# A minibinder on the acidic face of a DUF4375 protein

The surface this binder covers is made of helices rich in glutamate and aspartate, alongside a loop whose glycines leave the backbone exposed. It belongs to a DUF4375 domain-containing protein from Eubacteriales.

Target sequence: MLTEDWMMRQVDALARSIAYLVFQKESTGYVPAGAAEDAALDELHRRLLEKVNAGDIGGAEDLLFAESDPDDRRYLELAVDFYARLNDLTDAQLEAAGFGRDELEEGLRDMAGRFGVSLL

Starting minibinder, 69 residues: NNEILIAIIQPLYKASKPQLQEVRKRRAARAAAGADSEEDAEEEERDEAEMEILQRMVYRFRRMLRALQ

Computed backbone of the complex, before any changes:
């Protein structure tokens, strides 16, 4: 309980730090642009949420790493939204989906690292 | 060469990951049911031990794959 609460706060702080420092935003959300040039990004966003809603969080994370383009930091913005949404789930919801809260910080740090972002 | 290492590690990751997920789901189902008997506590102890082993394996394989890609 207390350990998971601190993990949740660490992920929240990391996600907000990336949003602020990299994207000049105070929120962690990704808003689909709807433009044709953003179609791949918007489609990935949709697929990730479908997998999370189906209880396949690990599969969603694997898809994110497979489809993200490290040369286009809009994928990092999408990833921040993804981890912030997962971090809002309860420990029970994560465990029921076969995912550990401890994996969120590792995943977000690994993703940030793909884009050359190191926040210690 | 990264292609060879990926070909070795990726199947190990794909085989071990569902096992970790299964242990976590089993623990979640037991918690949701309010199961607190002596038998449930013994099951939880076994699941915790299994989860520790699986976490080490899965996290290492995943870290290695992410570093190679």
């Amino acid at each position: 309980m207390l350990t998971e609460d601190w993990m949740m706060r660490q992920v929240d702080a990391l996600a907000r730090s990336i949003a602020y420092l990299v994207f000049q935003k105070e929120s962690t959300g990704y808003v689909p642009a709807g433009a044709a040039e953003d179609a791949a990004l918007d489609e990935l966003h949709r697929r990730l949420l479908e997998k999370v809603n189906a209880g396949d969080i690990g599969g969603a994370e694997d898809l994110l790493f497979a489809e993200s383009d490290p040369d286009d930091r809009r994928y990092l913005e999408l990833a921040v939204d993804f981890y912030a949404r997962l971090n809002d789930l309860t420990d029970a919801q994560l465990e029921a989906a076969g995912f550990g809260r401890d994996e969120l910080e590792e995943g977000l740090r690994d993703m940030a690292g793909r884009f050359g972002v190191s926040l210690l | 060469n990264n292609e060879i290492l990926i070909a070795i590690i990726q199947p190990l990751y794909k085989a071990s990951k569902p096992q970790l997920q299964e242990v976590r789901k089993r623990r979640a189902a037991r918690a949701a049911a309010g199961a607190d008997s002596e038998e449930d506590a013994e099951e939880e102890e076994r699941d915790e031990a299994e989860m520790e082993i699986l976490q080490r394996m899965v996290y290492r394989f995943r870290r290695m794959l992410r570093a190679l890609q």

Every structure and outcome here is computed, not measured. Each candidate is made from the best design so far and compared with it.

## Binder position 66 and the arginine contacts

Is the Q21N, K25L, A28K, R66L candidate predicted to bind more tightly than the starting design? No, far more weakly. The binder's Arg66 forms salt bridges with target Glu61 and Asp110, which leucine cannot do. The other swaps alter residues resting on the target's Glu95 to Gly98 stretch. No reliable bound pose emerges, and the blame cannot be divided.

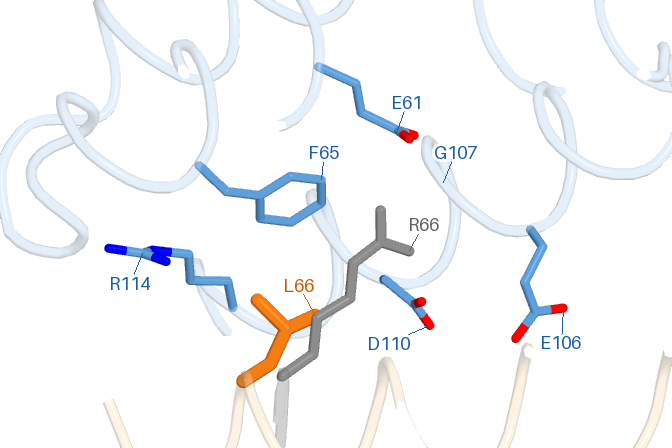
R66L, with the old side chain gray, the new one orange, and target residues including Glu61, Phe65 and Asp110 blue. Each close-up shows one of several predicted models, with close polar atoms joined by dashes; a bond that most other predictions lack is treated as absent in the text.

How does predicted affinity change with R27L, E45A, Y59L and R66F? It falls steeply, and the binder's placement becomes uncertain. Besides losing the charge of Arg66, the binder gives up Tyr59, which hydrogen bonds to target Asp102. Either loss could matter.

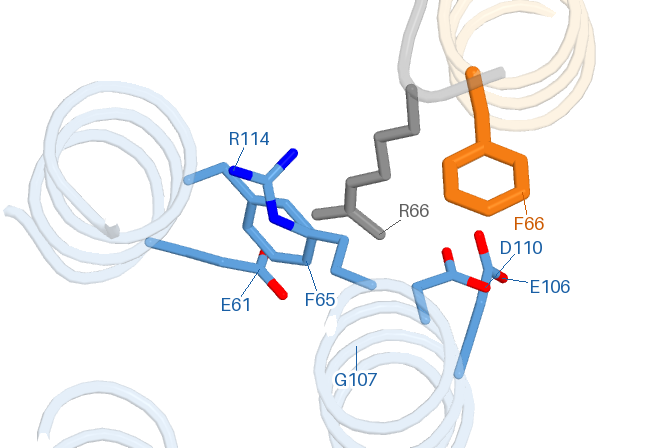
R66F, overlaid on the earlier pose, near target Glu61, Phe65 and Asp110.

What is the verdict on K25R with R66F: tighter, looser or the same? Much looser, by prediction. The binder's Arg25 adds a hydrogen bond to the backbone of target Ala97, while its Phe66 lies against target Phe65, Asp110 and Arg114. These contacts apparently cannot offset the lost ones, which include the salt bridges of binder Arg66.

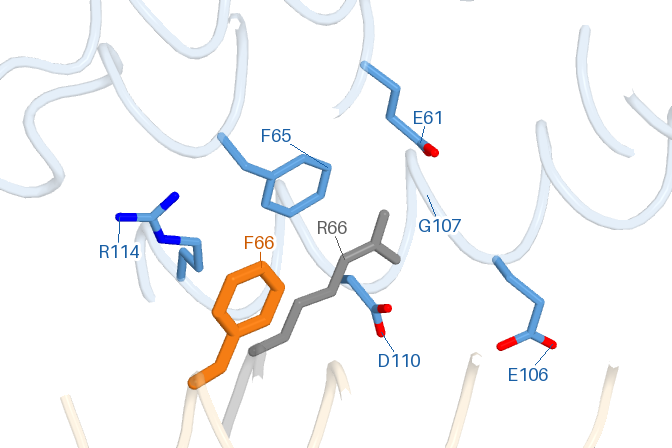
R66F beside target Phe65, Asp110 and Arg114.

Would E45A with R66F hurt how the binder sticks? Yes, it is predicted to hurt. Binder position 45 makes no lasting contact as either residue. Position 66 again trades charge pairing for ring packing, and the binder's Arg62 loses its salt bridges to target Glu103 and Glu106.

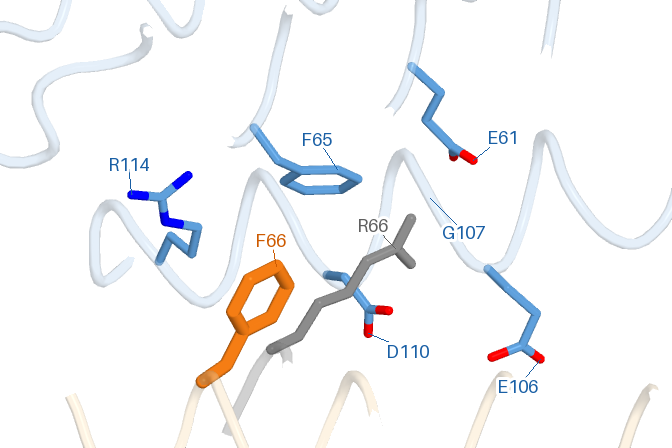
R66F among target Glu61, Phe65, Glu106 and Asp110.

Should R24N, K25G, R27D and R62M give tighter binding? No, modelled binding is far weaker, with no dependable pose. The binder's Arg24 pairs with target Glu103, and its Arg62 with target Glu61, Glu103 and Glu106. Removing positive charges and adding an aspartate probably makes a poor match for this acidic surface.

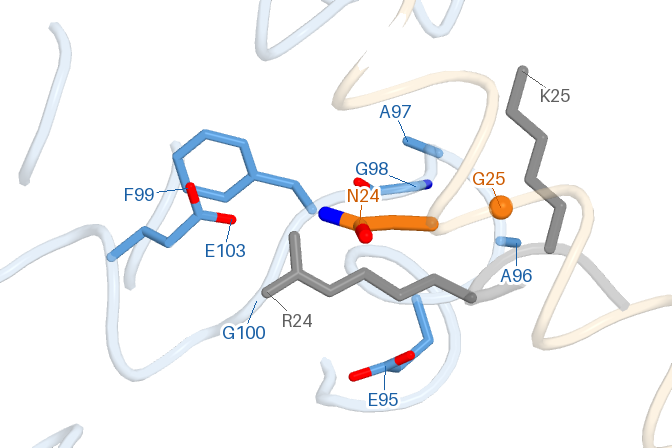
R24N and K25G, overlaid on the earlier pose, near target Glu95, Gly98 and Glu103.

What happens to predicted affinity with A41E and R66F? It falls. Binder position 41 stays out of steady contact, while the phenylalanine packs as before, at the cost of salt bridges to target Glu61 and Asp110. That trade is a recurring suspect, though R66F has not appeared alone.

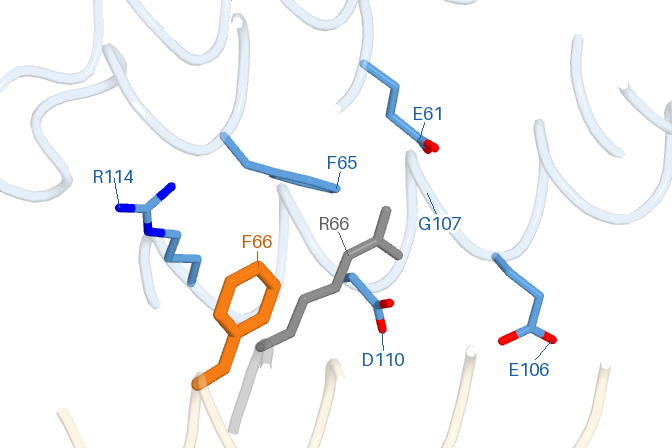
R66F facing target Glu61, Phe65 and Asp110.

## Around the target's glycine loop

Are Q55Y and Y59L expected to make binding tighter, looser or the same? Looser. The binder's Gln55 only grazes target Asp102, whereas tyrosine reaches far enough to cover Asp102 and Glu103. However, binder Leu59 settles against target Glu106 without the hydrogen bond that Tyr59 supplied. That loss may outweigh the new packing.

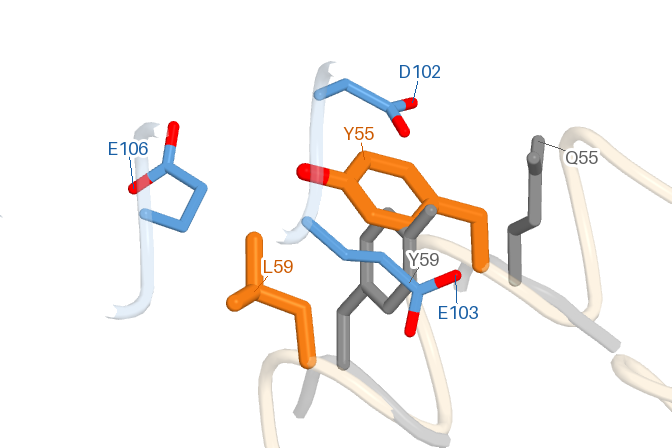
Y59L and Q55Y beside target Asp102, Glu103 and Glu106.

Would Q21S, R24N, A28L and Q55N hurt binding? Yes, the predicted damage is large, and no clear pose remains. The binder's Arg24 lies along the target loop, hydrogen bonding to the Gly98 backbone and reaching Glu103. Short, neutral asparagine is unlikely to do both, though the other swaps may contribute.

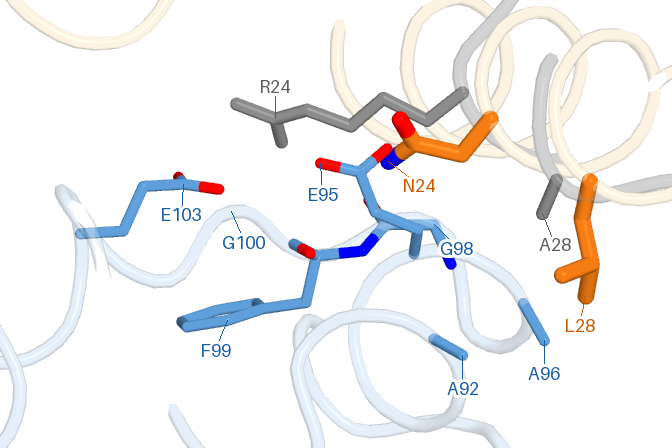
R24N and A28L, overlaid on the earlier pose, near target Glu95, Ala96 and Gly98.

Does the R24M, R66K candidate bind more tightly in the prediction? No, it is far weaker and cannot be placed reliably. Methionine keeps much of arginine's length but cannot form a salt bridge with target Glu103. Lysine keeps the charge facing target Glu61 and Asp110, but lacks arginine's broad hydrogen-bonding tip.

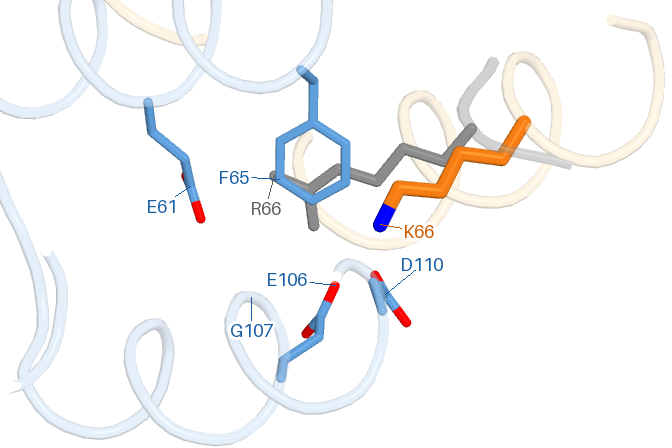
R66K, overlaid on the earlier pose, near target Glu61 and Asp110.

How does predicted affinity respond to K17R, Q21R, Y59R and R62E? It drops sharply, leaving the pose unresolved. R62E puts a negative charge where the binder faces target Glu61, Glu103 and Glu106. Repulsion is a plausible cause, and extra arginines elsewhere do not rescue the candidate.

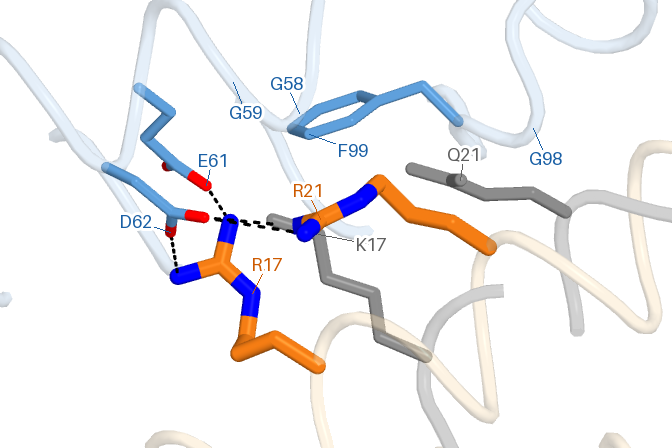
K17R and Q21R near target Gly58, Asp62 and Gly98.

Tighter, looser or the same with Q21H, R24K, A28I and R63K? Much looser, the prediction says, with no trustworthy pose. The positive charges facing target Glu103 and Asp110 survive, so shape may matter too. Lysine may miss arginine's contacts, or isoleucine may crowd target Glu95 and Ala96, where the binder's small Ala28 fits.

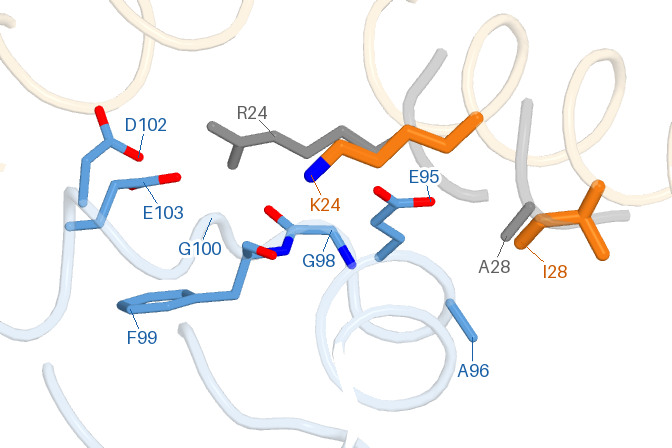
R24K and A28I near target Glu95, Ala96 and Glu103.

## Binder Tyr13 and the periphery

Would Y13F with K25A hurt the binder's hold? Yes, it is predicted to hurt badly, and the pose is in doubt. Phenylalanine lacks the hydroxyl with which binder Tyr13 bonds to target Asp62. Alanine removes most of the side chain resting on target Ala97 and Gly98.

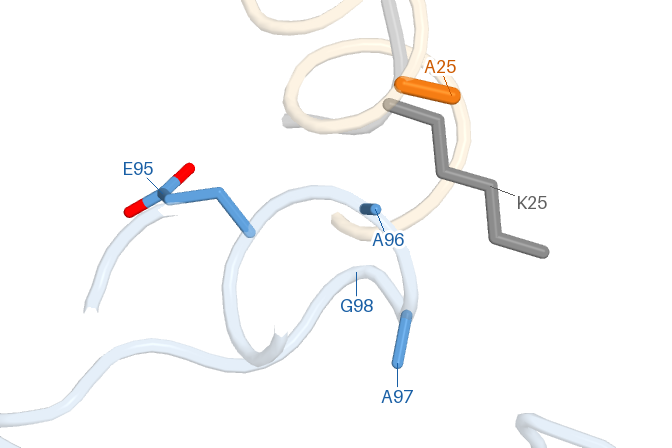
K25A, overlaid on the earlier pose, beside target Ala97 and Gly98.

Is tighter binding expected from Y13F, K17F, K25V and R63A? No, predicted binding is far weaker, without a settled pose. The binder loses the polar groups with which Tyr13 and Lys17 engage target Asp62, and the charge facing target Asp110. Nonpolar replacements probably leave those carboxylates poorly partnered.

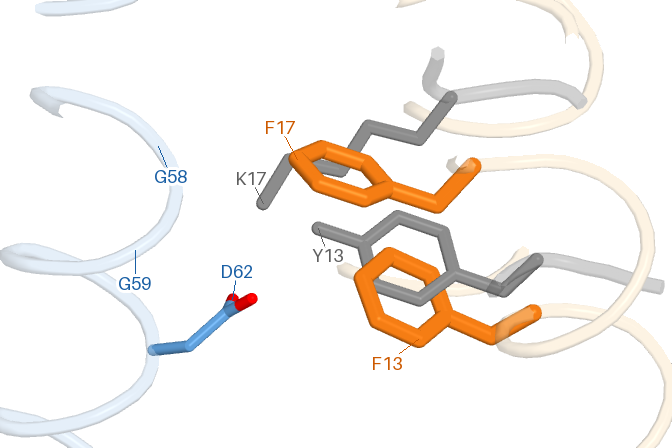
K17F and Y13F near target Gly58, Gly59 and Asp62.

Where does predicted affinity go with Y13R, K25M, Y59F and R63A? Far down, with no convincing placement. The binder loses the tyrosine hydroxyls facing target Asp62 and Asp102, along with the arginine paired with target Asp110. Their separate costs are unknown.

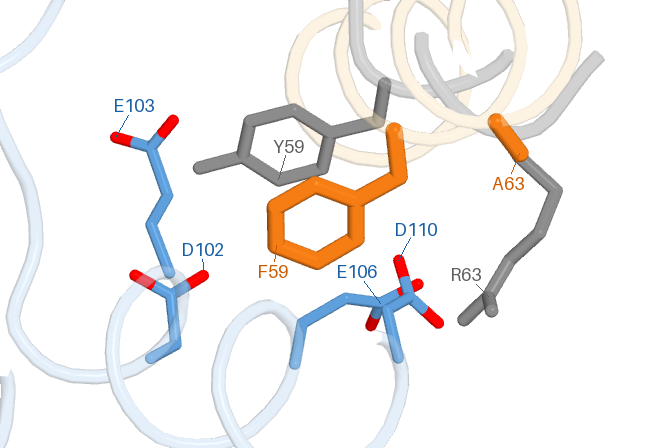
Y59F and R63A near target Asp102, Glu106 and Asp110.

What is the predicted verdict on S37G with R66F? Much looser. The binder's Ser37 sits in a loop without steady target contact, and its Phe66 repeats the familiar packing. Glycine might make that loop floppier, but the contacts do not explain why this fares worse than A41E with R66F.

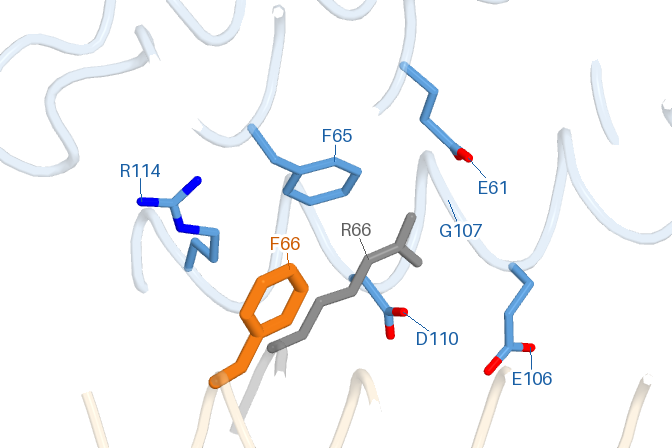
R66F next to target Phe65, Asp110 and Arg114.

Would N1Q with S16T hurt binding? Yes, it is expected to. These conservative swaps sit at the binder's N-terminus and in its first helix. Neither position consistently touches the target before or after, so the contacts offer no explanation.

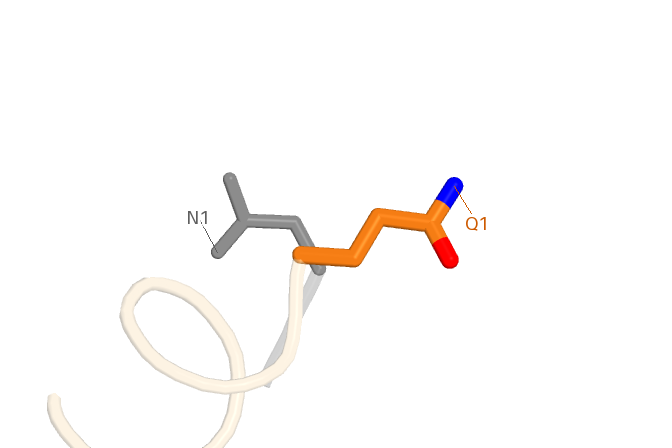
N1Q, with no target residue close enough to draw.

## Along the binder's two helices

Is the K25R, A31K candidate predicted to bind more tightly than the best design so far, still the starting one? Yes, it is, and both swaps carry forward. Binder Lys31 forms a salt bridge with target Glu95, where alanine made no steady contact, and binder Arg27 joins it. Binder Arg25 exchanges packing on target Ala97 and Gly98 for a hydrogen bond to the target's Gly55 backbone. Better charge pairing may explain the gain, but neither swap is isolated.

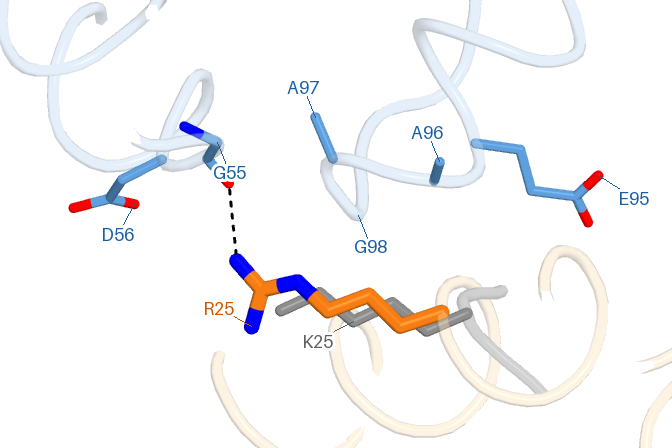
K25R near target Gly55, Glu95, Ala97 and Gly98.

How does predicted affinity change on adding E45A, M51I, Q55Y and R66F? It rises, and all four swaps are kept. Binder Tyr55 spreads over target Asp102, Glu103 and Glu106 and hydrogen bonds to Glu106, where glutamine had no lasting contact. Binder Phe66 again trades salt bridges for packing on target Phe65, Asp110 and Arg114. The binder's positions 45 and 51 make no steady contact, and its Arg25 and Lys31 lose their newly gained bonds.

Q55Y and R66F both appeared in losing candidates, so context seems to matter. Here the binder gains Tyr55 while keeping Tyr59, which may tip the balance.

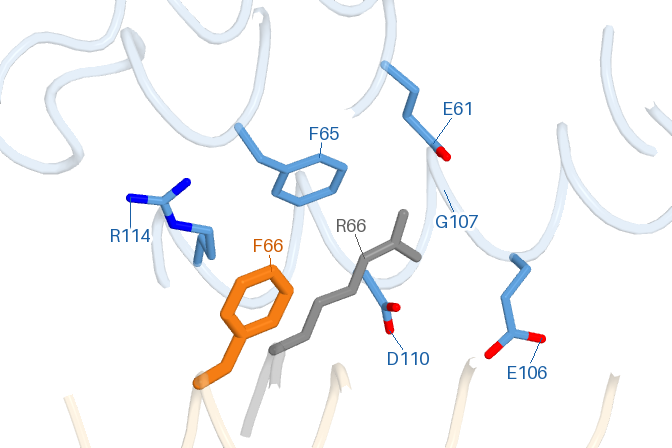
R66F against target Phe65, Asp110 and Arg114.

Do L12I and K14F make this design tighter, looser or the same? About the same, by prediction, so neither is kept. Binder position 12 has no steady contact either way. Binder Phe14 newly touches target Asp62, but a nonpolar ring probably gains little from a carboxylate.

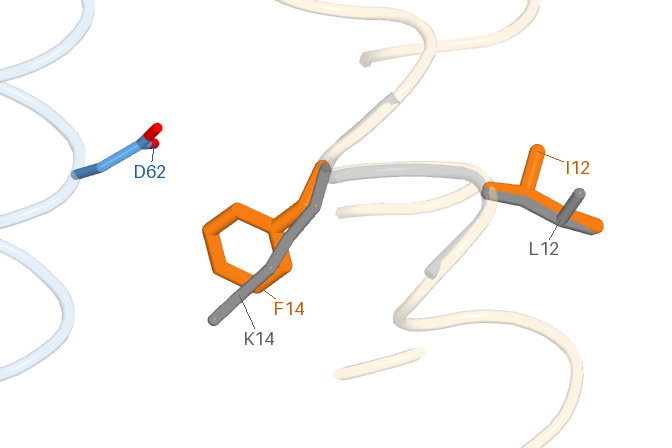
K14F and L12I with target Asp62.

## The whole interface

The best design carries K25R, A31K, E45A, M51I, Q55Y and R66F. It has a confidently modelled interface and is predicted to bind far better than the start.

Its sequence: NNEILIAIIQPLYKASKPQLQEVRRRRAARKAAGADSEEDAEEEARDEAEIEILYRMVYRFRRMLFALQ

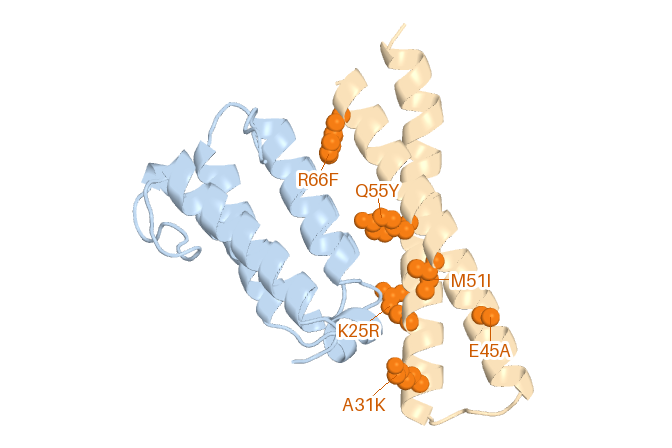
The final complex, with the target pale blue, the binder pale orange, and side chains that differ from the start as orange spheres.

The predictions favor a binder that meets this target's acids with well-placed positive charges and tyrosines. On the first helix, Tyr13 and Lys17 hold target Asp62, with Lys17 also reaching target Glu61. Binder Arg24 lies along the glycine loop and pairs with target Glu95, Asp102 and Glu103, supported by the binder's Gln21, Arg25, Arg27 and small Ala28.

On the second helix, Tyr55 and Tyr59 combine packing with hydrogen bonds to target Glu106 and Glu103. Binder Arg62 pairs with target Glu61 and Asp110, the former partners of binder Arg66, while binder Arg63 takes target Glu106. Phenylalanine at binder position 66 succeeds only in this final combination, so it is no safe swap in general.

The predictions disfavor candidates that replace binder Arg24, Arg62 or Arg63, strip the hydroxyl from its Tyr13 or Tyr59, or enlarge its Ala28. Since those swaps all came with others, each warning is an inference. The favored pattern is to preserve these residues and add polar contacts beside them.